# Design review: a minibinder for 5-formyltetrahydrofolate cyclo-ligase

The starting design is a helical minibinder of 63 residues, modelled with its second and third helices against 5-formyltetrahydrofolate cyclo-ligase from Gammaproteobacteria. All structures and effects described here come from computation and interface scoring, and none from experiment.

Target sequence: MDPVTRQRASLAVNSRVSRLAAFRRARHVAAYVGSKGEIDPMPLLYMAHLMGKACYLPVLHPFLPSRLWFMRWTPDMPMVANRFGIPEPPCDIALRRGAQWMDLILMPLLGFDRHCHRLGMGGGFYDRTLAFTRGRRLLRRPLLIGLAHDAQRCEDLPVAPWDVSPHMIVTPTACVACHT

Starting design: MKDYDKMTNEELAAAFREYKRRNPGDPEFAENMSRVLDELIERPGAKKLARALLRELLRALRR

Folding the sequences together gives this model.
């Protein structure tokens, strides 16, 4: 996908997310740095910061494999690429917020289906980090939103017991809300 | 699973260092130490301790 097409798709997705009541109400918002053709939520996260929301980005867990921490982020922070080439804010445990204390978490994916099942990057990072959400229908937060291109829509994706599905998928053309 | 939320900061640090001494290579050791750190960062005034314990843990795990 060329950079202009990705940029237009990201703008459309970010605009749709910005209009959600859940986004407007959220005080603590976690996103990700879009890479390798992914929808890029960083312009939305910058807007969230300007609105006075506390913003967070993932860093690789400093000692657990296949796990993330969410670090407080502000636009003035230096960013350093991790071993996968993804920019991270400084890893300071004092600036960490537990995923269970987020209002909204924006998640990348490789594919999704009409039931909000997602195909992840294969490392299980979000599945392990968000495992506490599985089977917890009484949890009202965090709201998990997958961001995707329309072309990433699949038919029925396989689901394992440890998979974490977002509550909603947002594409340039649609918001797909799923049962929780 | 330990009731870390019922321990004082001193008890958490002691438990952290005891587990490190016994079994630094055990995957469950790292999980338990992550939970100790998670508990400390939620407490007022415990962030310096959490940083110090994280540095100790990373040194131990580098081996």
């Amino acid at each position: 996908m060329d950079p202009v097409t990705r940029q237009r798709a990201s703008l459309a997705v970010n605009s749709r997310v910005s209009r959600l009541a859940a986004f407007r109400r959220a005080r603590h918002v976690a996103a990700y740095v879009g890479s390798k053709g992914e929808i890029d939520p960083m312009p939305l996260l910058y807007m969230a910061h300007l609105m006075g929301k506390a913003c967070y980005l993932p860093v690789l867990h400093p000692f657990l494999p296949s796990r993330l921490w969410f670090m407080r982020w502000t636009p003035d922070m230096p960013m350093v690429a991790n071993r996968f080439g993804i920019p991270e804010p400084p890893c300071d445990i004092a600036l960490r917020r537990g995923a269970q204390w987020m209002d909204l978490i924006l998640m990348p994916l490789l594919g999704f289906d009409r039931h909000c099942h997602r195909l992840g990057m294969g490392g299980g990072f979000y599945d392990r980090t968000l495992a506490f959400t599985r089977g917890r229908r009484l949890l009202r937060r965090p709201l998990l939103i997958g961001l995707a291109h329309d072309a990433q829509r699949c038919e029925d994706l396989p689901v394992a017991p440890w998979d974490v599905s977002p509550h909603m998928i947002v594409t340039p053309t649609a918001c797909v809300a799923c049962h929780t | 699973m330990k009731d870390y939320d019922k321990m004082t900061n001193e008890e958490l640090a002691a438990a952290f260092r005891e587990y490190k001494r016994r079994n630094p290579g055990d995957p469950e050791f790292a999980e338990n130490m992550s939970r100790v750190l998670d508990e400390l960062i939620e407490r007022p005034g415990a962030k310096k301790l959490a940083r110090a314990l994280l540095r100790e843990l990373l040194r131990a795990l580098r081996r």

The site includes a target loop running from His61 to Leu64, the strand residues Arg67 and Trp69, and a stretch from Asp92 to Trp101. The binder's Leu37 and Leu54 both reach the target's Phe63 and Ile93, and its Ser34 hydrogen-bonds to the target's His61. Binder residues Glu31, Asp38 and Arg51 form salt bridges with the target's Arg67, Arg96 and Asp92, respectively. Each variant is made from the running best and compared with it.

## 1. Positions 38 and 50

Changing aspartate 38 to arginine and alanine 50 to methionine is predicted to impair binding severely. The variant has no reliable pose and is set aside. Asp38, in helix 2, pairs with the target's Arg96, while Ala50, in helix 3, lies against the target's Ile93. Charge repulsion at the first site or crowding at the second could be responsible, but the two cannot be separated here.

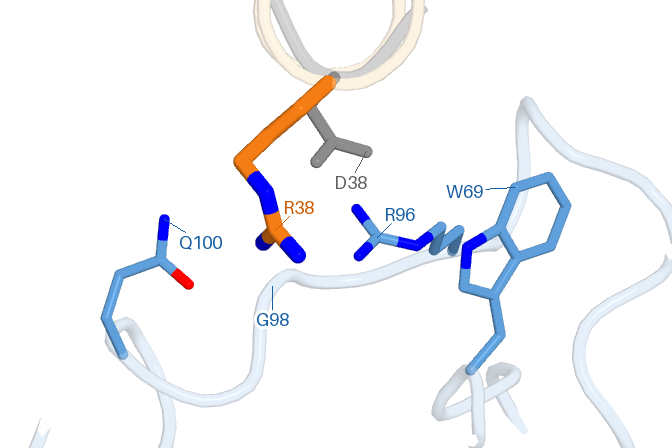
Aspartate 38 to arginine, laid onto the earlier design's pose near the target's Trp69, Arg96, Gly98 and Gln100, with the old side chain gray, the new one orange and target residues blue. Here and below, any dashes link polar atoms that lie close in one sampled model; the description keeps to bonds found in a majority of the models.

## 2. Positions 50 and 58

Alanine 50 to phenylalanine with leucine 58 to threonine gives a large predicted loss, and the starting design stays. The model cannot place this variant with confidence. An aromatic ring may not fit where Ala50 meets the target's Ile93. Equally, a short, polar threonine may fail to cover the target's Pro62 and Phe63 as Leu58 does.

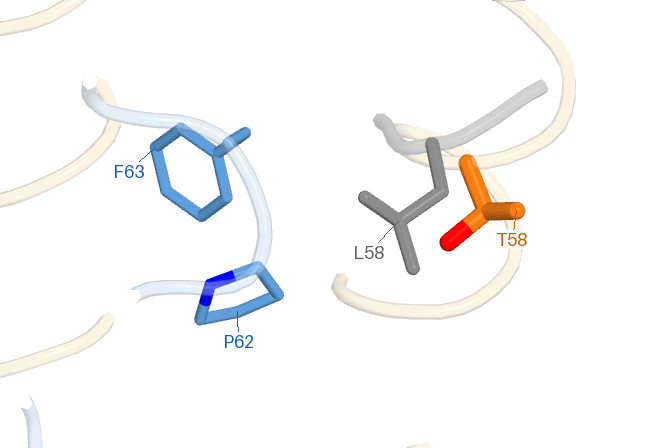
Leucine 58 to threonine, laid onto the earlier design's pose beside the target's Pro62 and Phe63.

## 3. Position 54

With leucine 54 changed to alanine, predicted affinity decreases sharply, so the substitution is dropped. Leu54 extends from helix 3 to the target's Phe63, Trp69 and Ile93. No dependable pose remains without it, which suggests that a methyl group leaves too much of this hydrophobic patch unfilled.

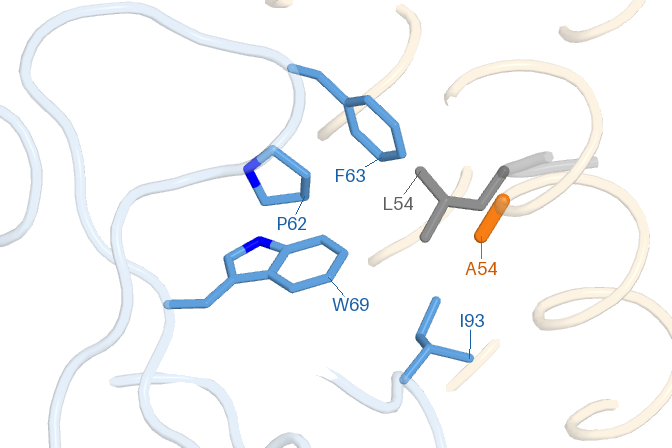
Leucine 54 to alanine, with the target's Pro62, Phe63, Trp69 and Ile93.

## 4. Position 51

Arginine 51 to asparagine is predicted to improve binding greatly, and this variant becomes the running best. The shorter, neutral side chain in helix 3 still touches the target's Ile93 but gives up the salt bridge to Asp92.

Elsewhere, the binder's Lys47 gains contact with the target's Ile93, and Leu54 with Pro62. The binder's Leu37 loses the target's Ile93, while its Leu58 and Leu61 lose Phe63. The helices may settle a little differently, but these exchanges do not explain so large a gain.

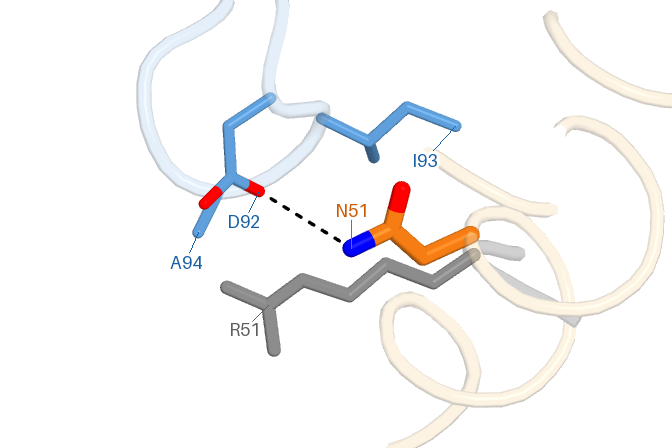
Arginine 51 to asparagine, with the target's Asp92, Ile93 and Ala94.

## 5. Positions 29 and 51

Phenylalanine 29 to tyrosine, together with asparagine 51 to arginine, is expected to enhance affinity, and both are carried forward. Arg51 recovers its salt bridge with the target's Asp92. The binder's Leu37 regains the target's Ile93, and Lys47 loses it.

The running best now differs from the start only by Tyr29, so the net gain over the start belongs to that substitution. Neither ring at this helix 2 position holds a steady target contact, so the effect may work through the binder's own structure. Whether restoring arginine helps is unresolved, because Tyr29 is not tested with Asn51.

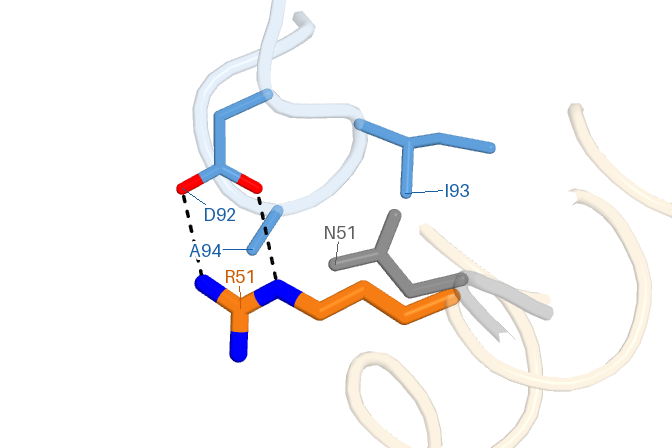
Asparagine 51 to arginine, with the target's Asp92, Ile93 and Ala94.

## 6. Position 42

Glutamate 42 to aspartate leaves predicted affinity about the same and is not adopted. In the running best, this helix 2 glutamate both rests against the target's Trp101 and hydrogen-bonds to it. The shorter aspartate keeps only the hydrogen bond, so the packing appears to add little.

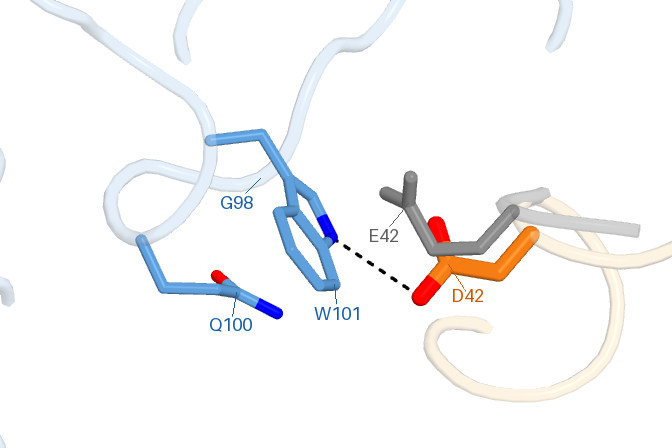
Glutamate 42 to aspartate, with the target's Gly98, Gln100 and Trp101.

## 7. Position 54

Leucine 54 to alanine, now in the Tyr29 background, is far inferior by the score and is discarded. Here the leucine touches the target's Pro62 as well as Phe63, Trp69 and Ile93, and the alanine variant again lacks a trustworthy pose. The same result in both backgrounds supports a need for hydrophobic bulk at this position.

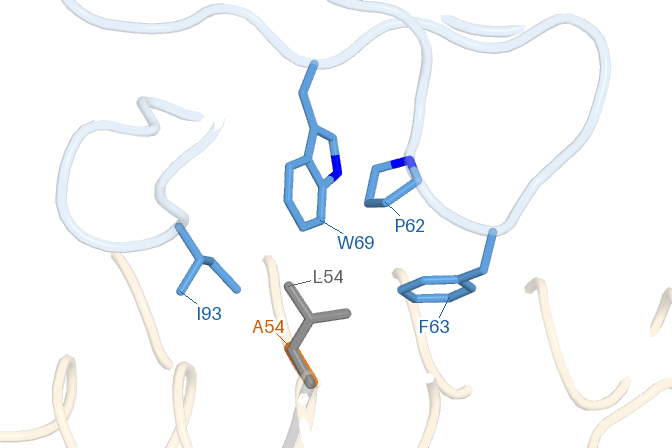
Leucine 54 to alanine, beside the target's Pro62, Phe63, Trp69 and Ile93.

## 8. Position 42

Changing glutamate 42 to leucine makes no appreciable difference to predicted binding, and glutamate stays. Leucine lies against the target's Trp101 but cannot hydrogen-bond to it. This complements the aspartate result: either interaction can apparently go without cost.

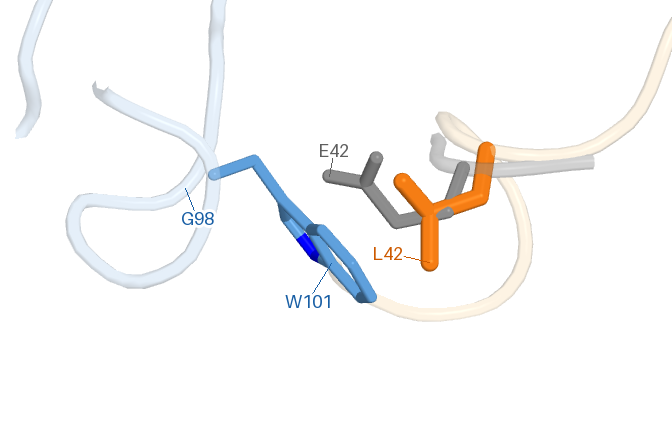
Glutamate 42 to leucine, with the target's Gly98 and Trp101.

## 9. Positions 31 and 57

Glutamate 31 to alanine with leucine 57 to methionine is about level by the score, so neither is kept. Ala31, in helix 2, loses the salt bridge to the target's Arg67 and only grazes Leu64. Met57, in helix 3, meets the target's Phe63 as leucine does. Unless the effects cancel, the salt bridge is dispensable and position 57 accepts another flexible hydrophobic side chain.

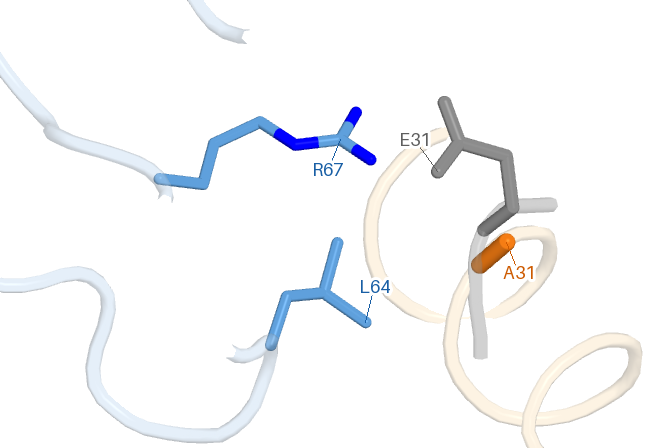
Glutamate 31 to alanine, with the target's Leu64 and Arg67.

## 10. Position 37

A large predicted loss follows from leucine 37 to isoleucine, and the running best stands. Leu37 reaches from helix 2 to the target's Phe63 and Ile93, whereas the variant cannot be docked convincingly. The two side chains have the same volume, so shape is the likely issue. Isoleucine branches next to the backbone, which may disturb both the helix and its fit.

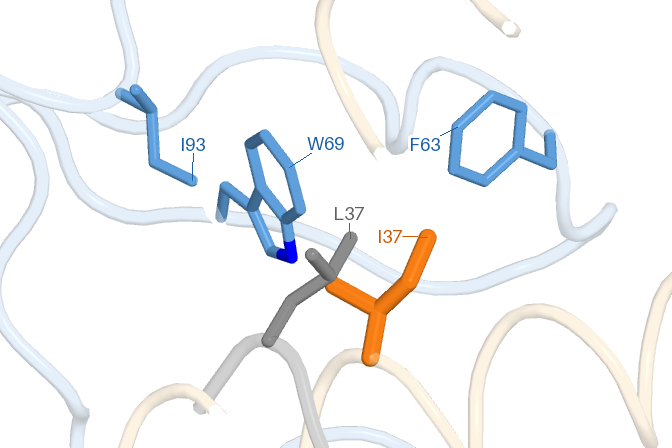
Leucine 37 to isoleucine, with the target's Phe63, Trp69 and Ile93.

## 11. Position 34

Serine 34 to aspartate is predicted to improve binding and joins the running best. Like serine, this helix 2 aspartate hydrogen-bonds to the target's His61 and touches Phe63 and Leu64. It also packs against His61 and adds a hydrogen bond to the target's Trp69. A carboxylate can accept hydrogen bonds from both rings, which plausibly accounts for the gain. The binder's Glu42 meanwhile loses its hydrogen bond to the target's Trp101.

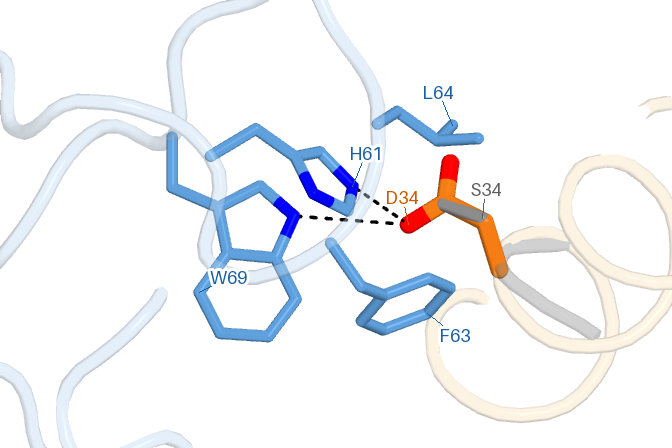
Serine 34 to aspartate, with the target's His61, Phe63, Leu64 and Trp69.

## 12. Position 30

Alanine 30 to valine is expected to reduce affinity greatly and is not retained. Valine keeps alanine's contact with the target's Phe63 and adds Leu64, but the binder's Asp34, one turn along helix 2, no longer packs against the target's His61. The branched side chain may wedge the helix away from the loop, in which case the extra contact reflects crowding.

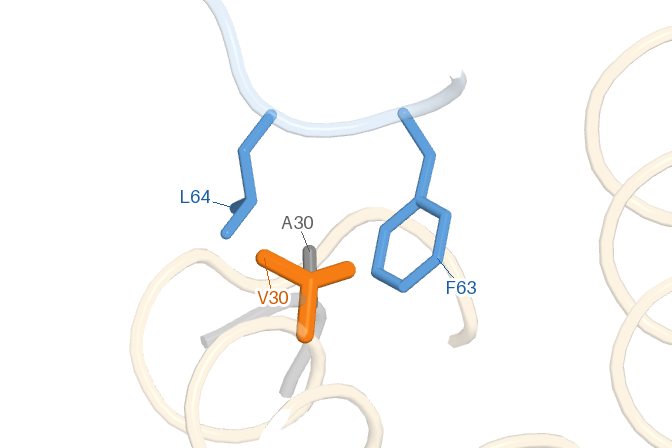
Alanine 30 to valine, with the target's Phe63 and Leu64.

## 13. Position 54

Predicted affinity decreases when leucine 54 is changed to methionine, so leucine stays. Methionine keeps the target's Phe63 and Trp69 but trades Ile93 for Pro62, while the binder's Arg51 picks up the target's Ala94. The loss is milder than with alanine. This suggests that bulk supplies part of what the patch needs and leucine's branched shape supplies the rest.

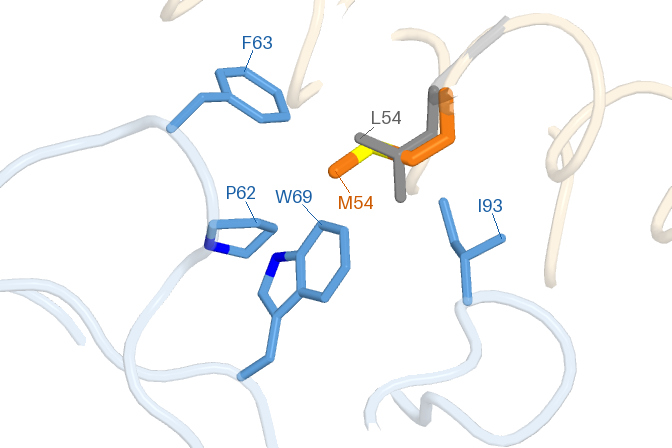
Leucine 54 to methionine, with the target's Pro62, Phe63, Trp69 and Ile93.

## 14. Position 61

The binder's leucine 61 to asparagine is inferior by the score and is left behind. Both side chains only brush the target's Phe63, so direct contact explains little. The binder's Ala30 does lose its contact with that ring. Asparagine is polar and a poor helix former, and it may loosen the end of helix 3 and the packing around it.

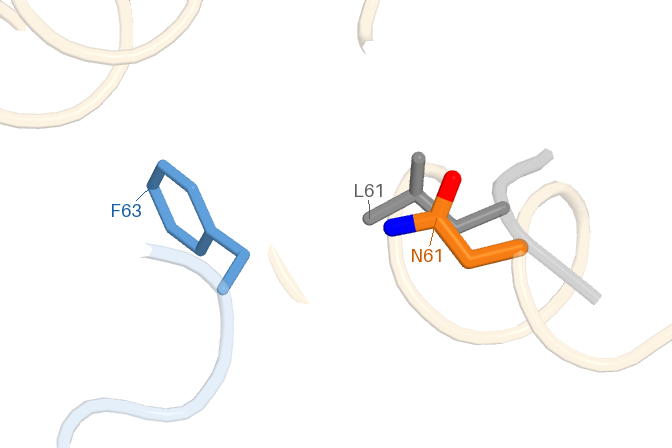
The binder's leucine 61 to asparagine, with the target's Phe63.

## 15. Position 42

With glutamate 42 changed to serine, predicted binding is essentially unchanged, as is the running best. Serine gives up the target's Trp101 and makes no lasting target contact, while the binder's Asp38 gains a hydrogen bond to the target's Gln100. Taken with aspartate and leucine, this points to a tolerant position at the edge of the interface.

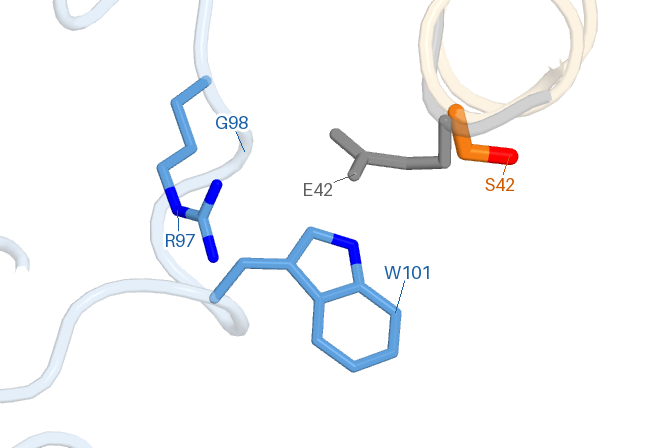
Glutamate 42 to serine, with the target's Arg97, Gly98 and Trp101.

## 16. Positions 57 and 58

Leucine 57 to arginine and leucine 58 to lysine together are predicted to impair binding heavily, and both leucines remain. Leu57 covers the target's Phe63 and Leu58 its Pro62, and the variant yields no credible complex. Positive charges probably suit this nonpolar surface poorly, although neither substitution can be blamed alone.

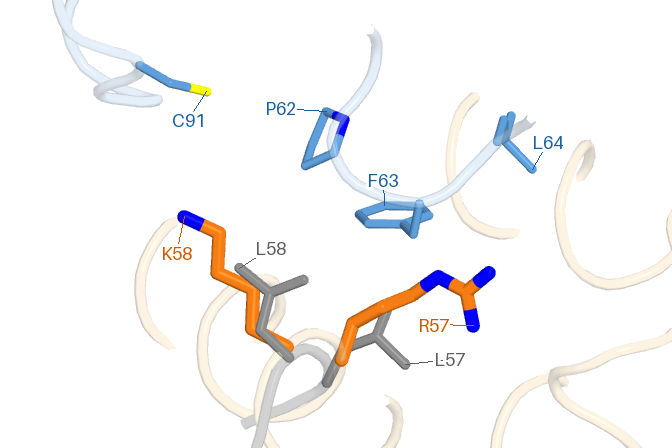
Leucine 57 to arginine and leucine 58 to lysine, with the target's Pro62, Phe63, Leu64 and Cys91.

## 17. Positions 30 and 50

Alanine 30 to isoleucine with alanine 50 to glutamine brings a large predicted loss and is not taken up. The pose becomes too uncertain to read. Ala30 sits against the target's Phe63 and Ala50 against its Ile93, and both replacements demand more room. The valine result makes Ile30 a plausible cause, but the share of Gln50 is unknown.

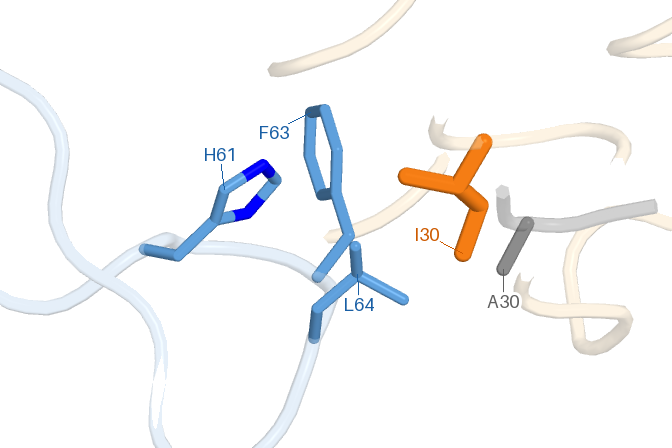
Alanine 30 to isoleucine, with the target's His61, Phe63 and Leu64.

## The best design and what the target wants

The best design is variant 11, which carries phenylalanine 29 to tyrosine and serine 34 to aspartate. Its interface is modelled with confidence, and it is far superior to the start by the score.

Final sequence: MKDYDKMTNEELAAAFREYKRRNPGDPEYAENMDRVLDELIERPGAKKLARALLRELLRALRR

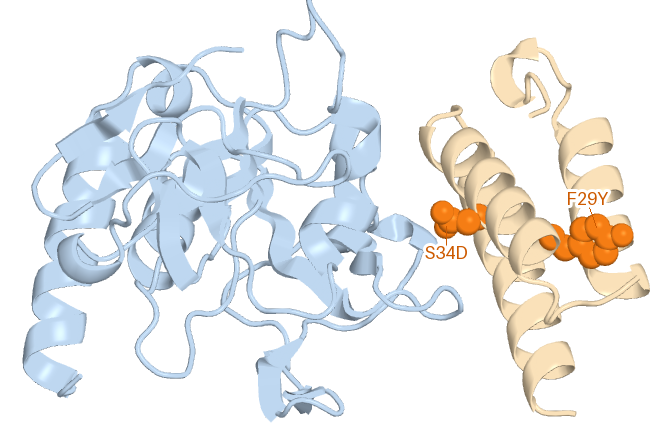
The whole final complex, with the target pale blue, the binder pale orange and the side chains that differ from the start as orange spheres.

The predictions favor a closely fitted hydrophobic core over the target's Phe63, Trp69 and Ile93, carried by leucines at binder positions 37 and 54. Beside it they favor aspartate at 34, hydrogen-bonded to the target's His61 and Trp69, and a small alanine at 30. Tyrosine is preferred to phenylalanine at 29, for reasons the contacts do not show. Leucine is preferred to asparagine at 61.

Evidence from paired substitutions is weaker, but it supports keeping binder position 50 small, 57 and 58 hydrophobic, and 38 acidic opposite the target's Arg96. Position 42 accepts varied side chains, and the salt bridges from 31 and 51 appear optional. Asn51 with Tyr29 and Asp34 remains untested.

The predictions argue against branching next to the backbone at binder positions 30 and 37, against shrinking or reshaping Leu54, and against placing positive charges together at 57 and 58.